A phenylalanine on a helix near the C-terminus stood out in this site on the Bacillota DNA repair protein RecO, where it formed a nonpolar surface with nearby leucines and an isoleucine, bordered by charged residues. A 70-residue minibinder was varied against this surface, and each candidate was compared with the reference, the best design up to that point. All structures and binding effects described here were computed, and none was measured.

Target sequence: MFIESKGVVIRQTKYSESDRILTIFTKDKGKIQAIAKGARKPKSKLISSTETFCYSEFILYKGKSLYNINQGDVIDSFYSLREDIYKLSYATYILELVDSSLLDEEPNDILFELLVKTLKILSEAKGNYKKLLLAFQIKYISFIGYKPQLNQCVNCGNDLTNNIRFNIIQGGTVCENCFSNSTYEKDVKHTTVNNMRKLMYSKLDELKDIDIDKNEEQKIEEVIMMYITSHIEKKRFKSLEFIKTLEC

Starting binder sequence: MKMTKDMKRILKQGNRELKEIGRKKGKVRFSNLEEVIRRAIERLIESKVGNEEDRQKRLEQARMLREVFL

Computed backbone of the complex, before any changes:
Amino acid sequence: MFIESKGVVIRQTKYSESDRILTIFTKDKGKIQAIAKGARKPKSKLISSTETFCYSEFILYKGKSLYNINQGDVIDSFYSLREDIYKLSYATYILELVDSSLLDEEPNDILFELLVKTLKILSEAKGNYKKLLLAFQIKYISFIGYKPQLNQCVNCGNDLTNNIRFNIIQGGTVCENCFSNSTYEKDVKHTTVNNMRKLMYSKLDELKDIDIDKNEEQKIEEVIMMYITSHIEKKRFKSLEFIKTLEC
Amino acid sequence: MKMTKDMKRILKQGNRELKEIGRKKGKVRFSNLEEVIRRAIERLIESKVGNEEDRQKRLEQARMLREVFL
């Protein structure tokens, strides 16, 4: 049965002399494994649409264990991501993060749209990739079901007090009356939480209007990363480790 | 790990190579990307700049490049 769906290639491997096996995050079928027969041949019409990061309209046929790519019409290749090691690093991490939370063949339309928009903005960016990454991460964790509570105490529901913490396990801010003194609670300033709210709720196109200094970016990253790794199975991202060496 | 000036220079050279390939060919294919990354790795390993600590940082970055991009 033929299926049409938009999709982003999130992983690829060579298969035989002429073929590729791909992991595609599709809008309509979620994460799938697909074979692109002949995609490595010089005249193949599948060369561009089967490159990692490429966003295309696919026509697919489901085989026994793999989908077959019948046709791929490129919507946006995001080719500039391959022209800059810094952009490439960020894009690689973003794909690894998305891949780590996807179950086979389970659609997540809001996450799909977030991915496409993030890759587009990154491909066009001229610098300051950290803020985009932080916004992606807090939206990502929200869209996979772990939206943090940043507006009130996650434990009691009351207004936040002057001193607050972020509880990684409960998934939100806690007031002084609810401090648990666990290693899963981190002291945070209201300014840090305000910036996290801005990153969570602002459109990606509006990030240029949000100023966050480097120290605050670092604090937000620490909190977000601890929160993400507490809720997903993958705990280590080699691409993120590499990105951290670039940011010094 | 904090990058040394030499490590930054080597990565910037890789970026220039990628941009030149994009300018000349219109697109950087993944095979072109892999070639540039392998050259950056070689430069990191073969550089003689700095002390032993600096050398270990370059070797670790070379390992990271291989693991992430190759």

The first candidate combined p.Leu18Trp and p.Val28Trp, and was far inferior to the starting design by the score. Binder Leu18, in helix 1, had rested against target Glu83, while Val28, in the following loop, lay against target Arg82 and hydrogen-bonded to it through the backbone. With both tryptophans, the binder could not be placed reliably. The indole rings may have been too bulky, though neither could be blamed individually.

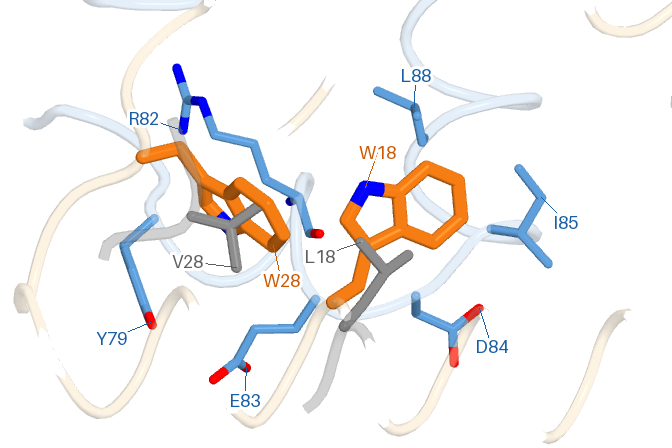
Substitutions p.Leu18Trp and p.Val28Trp near target Arg82, Glu83 and Ile85, with old side chains in gray, new ones in orange and target residues in blue. These views use one predicted model apiece and draw its polar contacts as dashes; only those that persist from model to model count as bonds in the text.

With p.Met3His, the modelled interaction became much weaker. Met3, in the binder's N-terminal loop, had leaned on target Thr245 and Leu246, and the candidate gave no dependable binding geometry. A polar, rigid imidazole was probably a poor replacement for a flexible chain that could mould itself to those side chains.

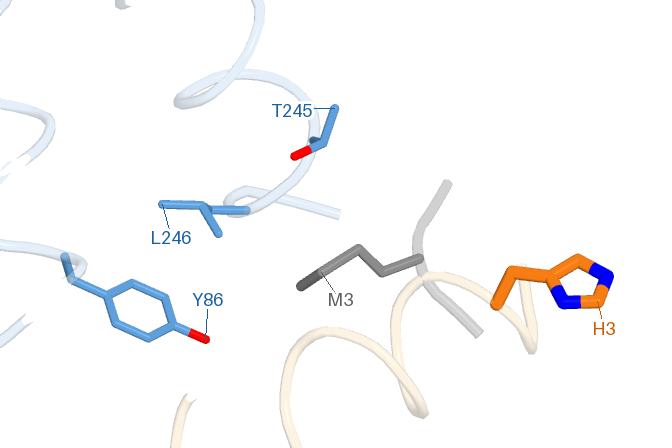
Substitution p.Met3His, laid onto the earlier design's pose, beside target Tyr86, Thr245 and Leu246.

Substitution p.Phe69Val, in binder helix 3, was predicted to be severely damaging. The phenylalanine had reached target Leu88, Ser89 and Phe242, spanning two helices of the site. No trustworthy complex emerged with valine, which suggested that a short hydrophobic side chain could not fill the space occupied by the ring.

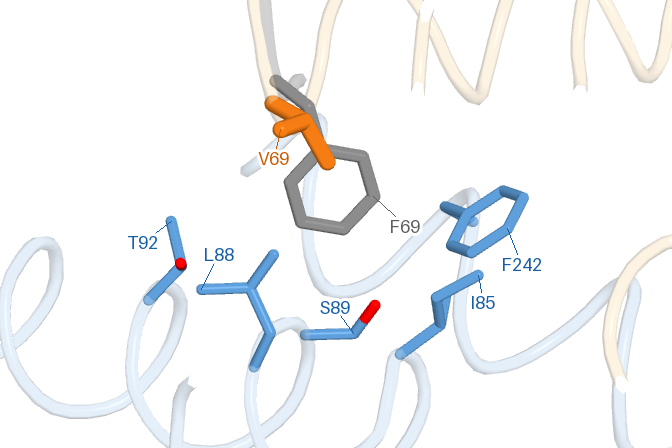
Substitution p.Phe69Val among target Ile85, Leu88, Ser89, Thr92 and Phe242.

The candidate carrying p.Gln61Asp came out behind in the prediction. Gln61 of binder helix 3 had lain against target Phe242, whereas aspartate held no stable contact, plausibly because a short, charged group suited the aromatic surface poorly. Binder Met1 also left target Thr245. New contacts from binder Leu11 to target Ile85, and from binder Lys27 and Val28 to target Tyr79, did not compensate.

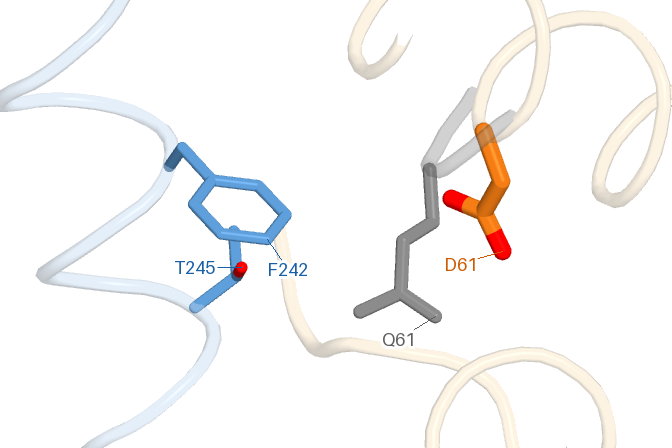
Substitution p.Gln61Asp with target Phe242 and Thr245.

For p.Leu18Phe, the predicted effect was strongly negative. The binder's leucine had met target Glu83, but with phenylalanine the arrangement of the complex became uncertain. This agreed with the earlier tryptophan pair and suggested that position 18 had little room for an aromatic ring.

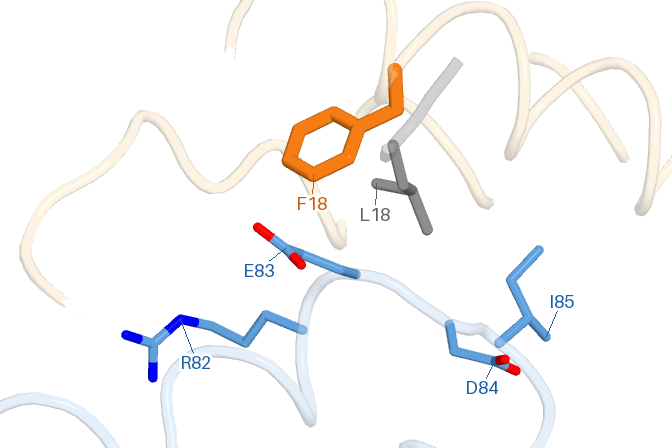
Substitution p.Leu18Phe, superposed on the earlier design's pose, with target Arg82 through Ile85.

Substitution p.Arg63Glu was inferior by the score. Neither residue at this helix 3 position kept a lasting contact with the target, so direct contacts did not explain the result. Elsewhere, the backbone hydrogen bond from binder Val28 to target Arg82 disappeared, while binder Val28, Phe30 and Phe69 gained interactions with target Tyr79, Glu51 and Ile85, respectively.

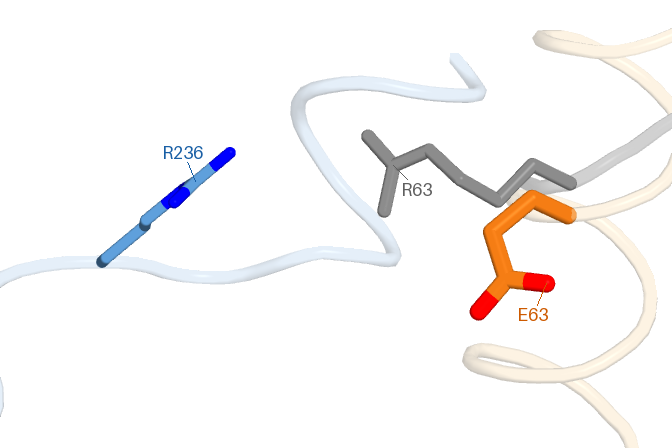
Substitution p.Arg63Glu drawn with target Arg236.

Pairing p.Lys27Thr with p.Val68Gln greatly weakened the modelled interaction. Binder Lys27, in the loop, had only grazed target Ser48, whereas Val68 in helix 3 had nestled against target Lys238 and Ser239. The candidate had no reliable placement. Putting a longer, polar side chain at the packed valine position seemed the likelier cause, but the substitutions were not separated.

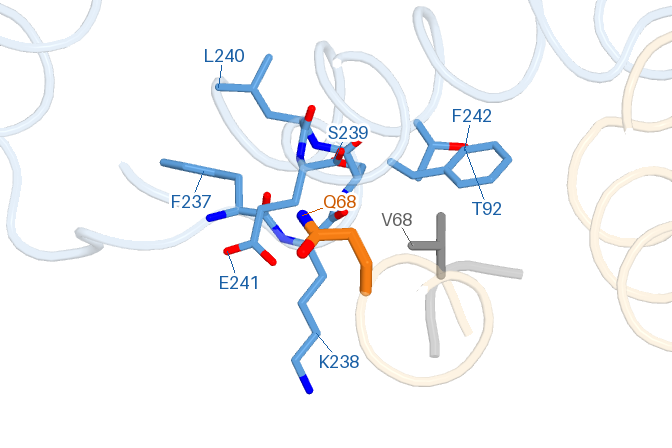
Substitution p.Val68Gln, laid onto the earlier design's pose, near target Lys238, Ser239 and Phe242.

The predicted effect of p.Glu67Val was negative. Glu67, in binder helix 3, had both lain along target Lys238 and formed a salt bridge with it. Valine preserved the packing but could not pair with the charge, a plausible reason for the decline. Binder Met3 and Phe30 also lost contact with target Thr245 and Glu51, respectively, and the backbone bond to target Arg82 was lost.

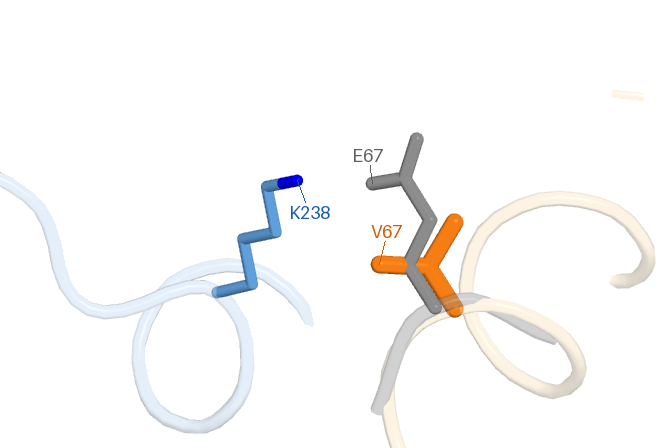
Substitution p.Glu67Val beside target Lys238.

At the same position, p.Glu67Arg came out far behind in the prediction. It put a positive charge where the binder's glutamate had paired with target Lys238, and no well-defined complex resulted. Repulsion was a reasonable inference, perhaps compounded by the length of arginine.

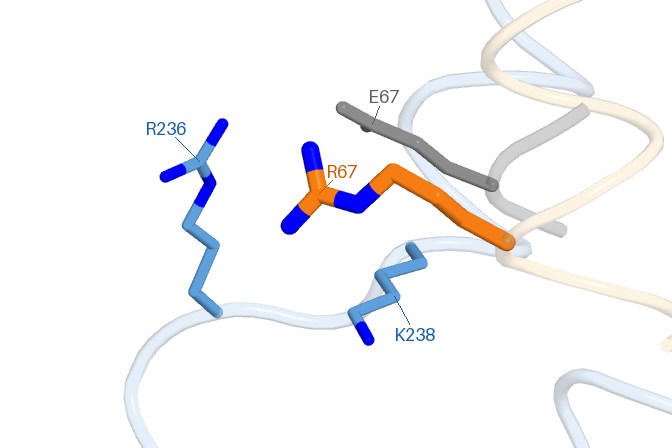
Substitution p.Glu67Arg with target Arg236 and Lys238.

Together, p.Arg63Met and p.Glu67Thr were predicted to be highly damaging. Binder position 63 still made no persistent contact, and Thr67 touched target Lys238 without a salt bridge. The losses elsewhere matched those seen with valine, although binder Lys19 now reached target Glu83. The contacts did not show why this pair fell further, or which substitution mattered more.

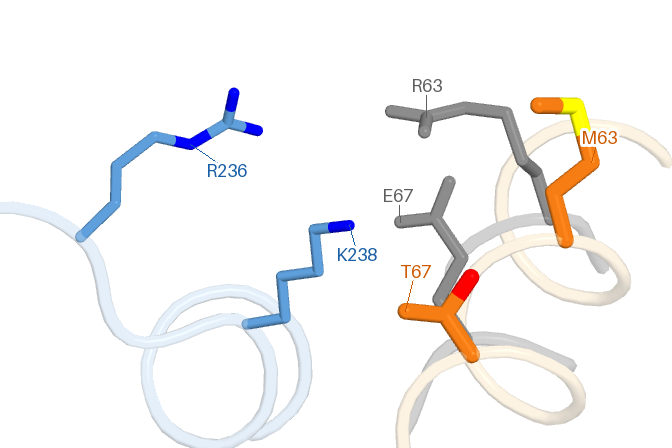
Substitutions p.Arg63Met and p.Glu67Thr with target Arg236 and Lys238.

By the score, p.Glu67Leu was far inferior to the reference. Leucine removed the binder's charge partner for target Lys238 and left the binding geometry unresolved. Nonpolar, polar and basic replacements had all appeared in poorer candidates, which pointed to a preference for the carboxylate.

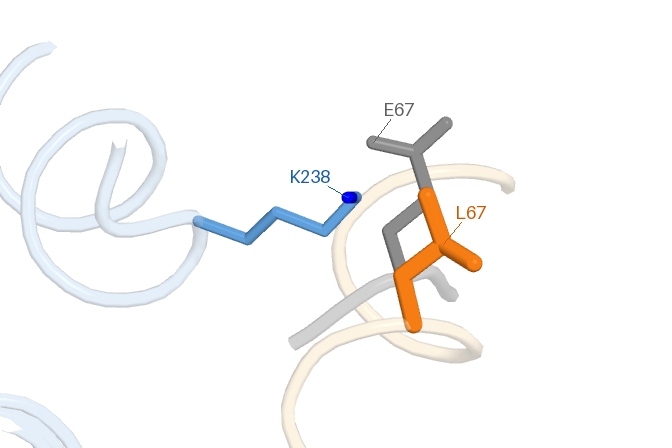
Substitution p.Glu67Leu next to target Lys238.

The modelled interaction became much weaker with p.Leu11Asp. Leu11 of binder helix 1 had only brushed target Ile85, Phe242 and Leu246, yet the aspartate candidate could not be positioned with confidence. Those neighbours were all hydrophobic, so the cost of taking a charge out of water probably mattered even where contact was light.

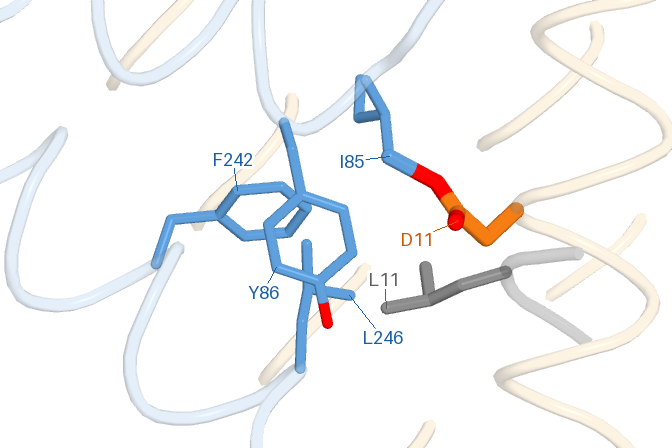
Substitution p.Leu11Asp among target Ile85, Tyr86, Phe242 and Leu246.

At the binder's N-terminus, p.Met1Lys had a large negative predicted effect. Methionine had rested on target Thr245, which lysine scarcely reached. Binder Met3 also left that threonine, Val28 lost its backbone bond to target Arg82, and binder Phe30 left target Thr52. Helix 1 of the binder picked up contacts around target Arg82 and Glu83, suggesting that the charge had shifted the fit well beyond the terminus.

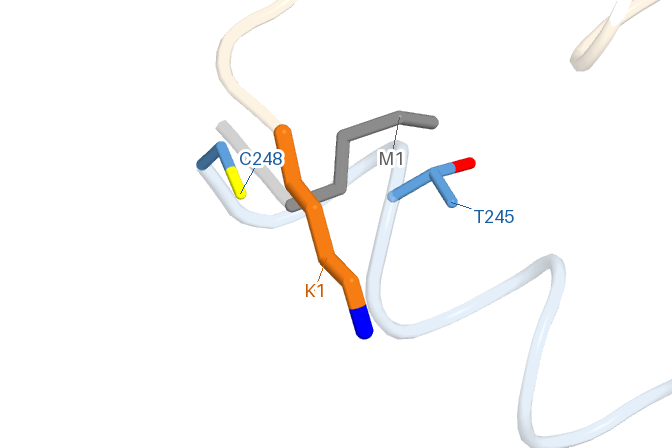
Substitution p.Met1Lys with target Thr245 and Cys248.

Substitution p.Gly14Lys fell far behind in the prediction. Gly14, in binder helix 1, had sat just within reach of target Ile85, and with lysine no convincing placement was found. The absence of a side chain may have let the helix approach a surface that could not accommodate a long, charged one.

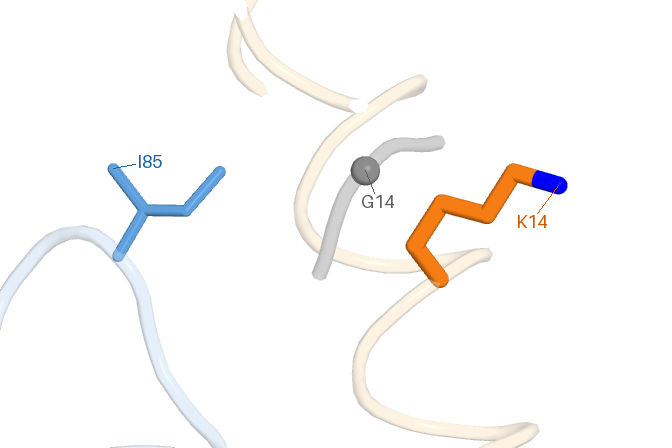
Substitution p.Gly14Lys, superposed on the earlier design's pose, beside target Ile85.

With p.Arg29Thr, the modelled interaction became stronger. Arg29, in the binder loop between helices 1 and 2, had lain against target Ile47, whereas threonine only skimmed target Arg82. Binder Val28 gained a backbone hydrogen bond to target Tyr79, and binder Asn15 lost its packing against target Ile85. Removing a long, positive side chain near the target's arginine may have helped the loop settle. This candidate replaced the starting design as the reference.

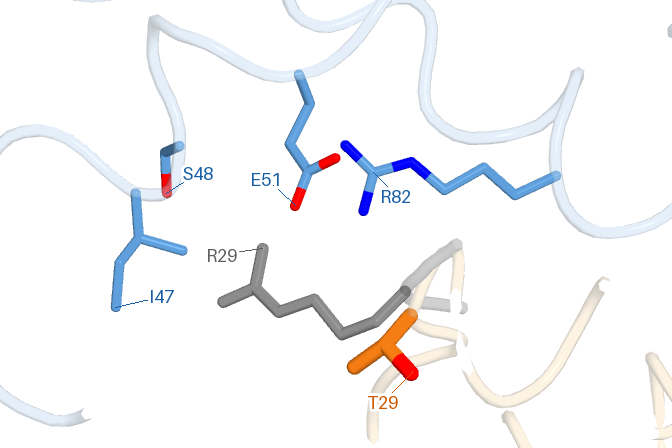
Substitution p.Arg29Thr near target Ile47, Ser48, Glu51 and Arg82.

Added to that reference, p.Lys27Ile was predicted to be advantageous. Binder Lys27 had by then been resting on target Tyr79, and isoleucine lay against target Ser48 instead. The backbone bond to Tyr79 was lost, but binder Thr29 met target Glu51, while binder Phe30 touched target Gln12 and formed a backbone hydrogen bond to Glu51. A branched, uncharged side chain apparently seated the loop closer to this part of the site. The new reference carried both Ile27 and Thr29.

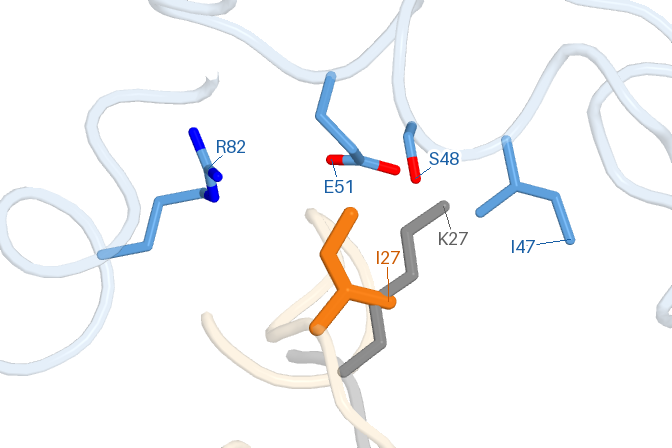
Substitution p.Lys27Ile, with the old binder laid onto the new pose, near target Ile47, Ser48, Glu51 and Arg82.

The candidate adding p.Phe30Gln and p.Ala40Val, both in helix 2, was superior by the score. Binder Gln30 retained the contact with target Gln12 and the backbone bond to target Glu51, so neither required an aromatic ring. Binder Val40 lightly touched target Ile85, where alanine had made no consistent contact. Binder Ile27 and Phe69 gained packing against target Arg82 and Thr92, respectively, while a salt bridge between binder Glu34 and target Lys14 was lost. Both substitutions were kept, although neither could be credited alone.

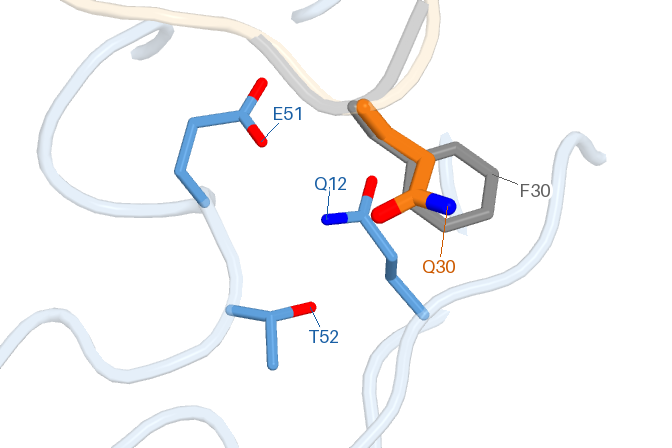
Substitution p.Phe30Gln with target Gln12, Glu51 and Thr52.

The best design overall thus carried p.Lys27Ile, p.Arg29Thr, p.Phe30Gln and p.Ala40Val. It came out far ahead of the starting design in the prediction, and its interface was modelled with confidence.

Final binder sequence: MKMTKDMKRILKQGNRELKEIGRKKGIVTQSNLEEVIRRVIERLIESKVGNEEDRQKRLEQARMLREVFL

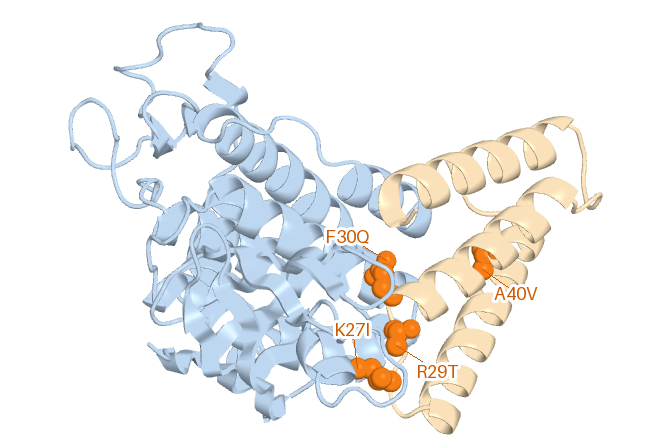
The whole final complex, with the target in pale blue, the binder in pale orange and side chains that differ from the start as orange spheres.

The predictions favored a binder that covered the target's nonpolar centre with well-fitted side chains. Binder Phe69 supplied a large ring against target Leu88, Ser89, Thr92 and Phe242, with binder Gln61, Met64 and Leu65 gathered around Phe242. Binder Leu33 and Ile37 covered target Leu88 and Ile85, and binder Asn15 hydrogen-bonded to the Ile85 backbone, though these three were never varied. Among the alternatives tried, the predictions preferred methionine at binder positions 1 and 3, leucine at 11 and 18, glycine at 14 and probably valine at 68. They also preferred binder Glu67 beside target Lys238, although the final model showed only packing there.

In the binder loop facing target Ser48, Glu51 and Arg82, the predictions favored uncharged, branched Ile27 and Thr29 over long basic residues, with backbone hydrogen bonds from Val28 and Gln30 alongside. They disfavored charges facing the hydrophobic surface, aromatic bulk at binder position 18, a small side chain at 69 and loss of the acid at 67.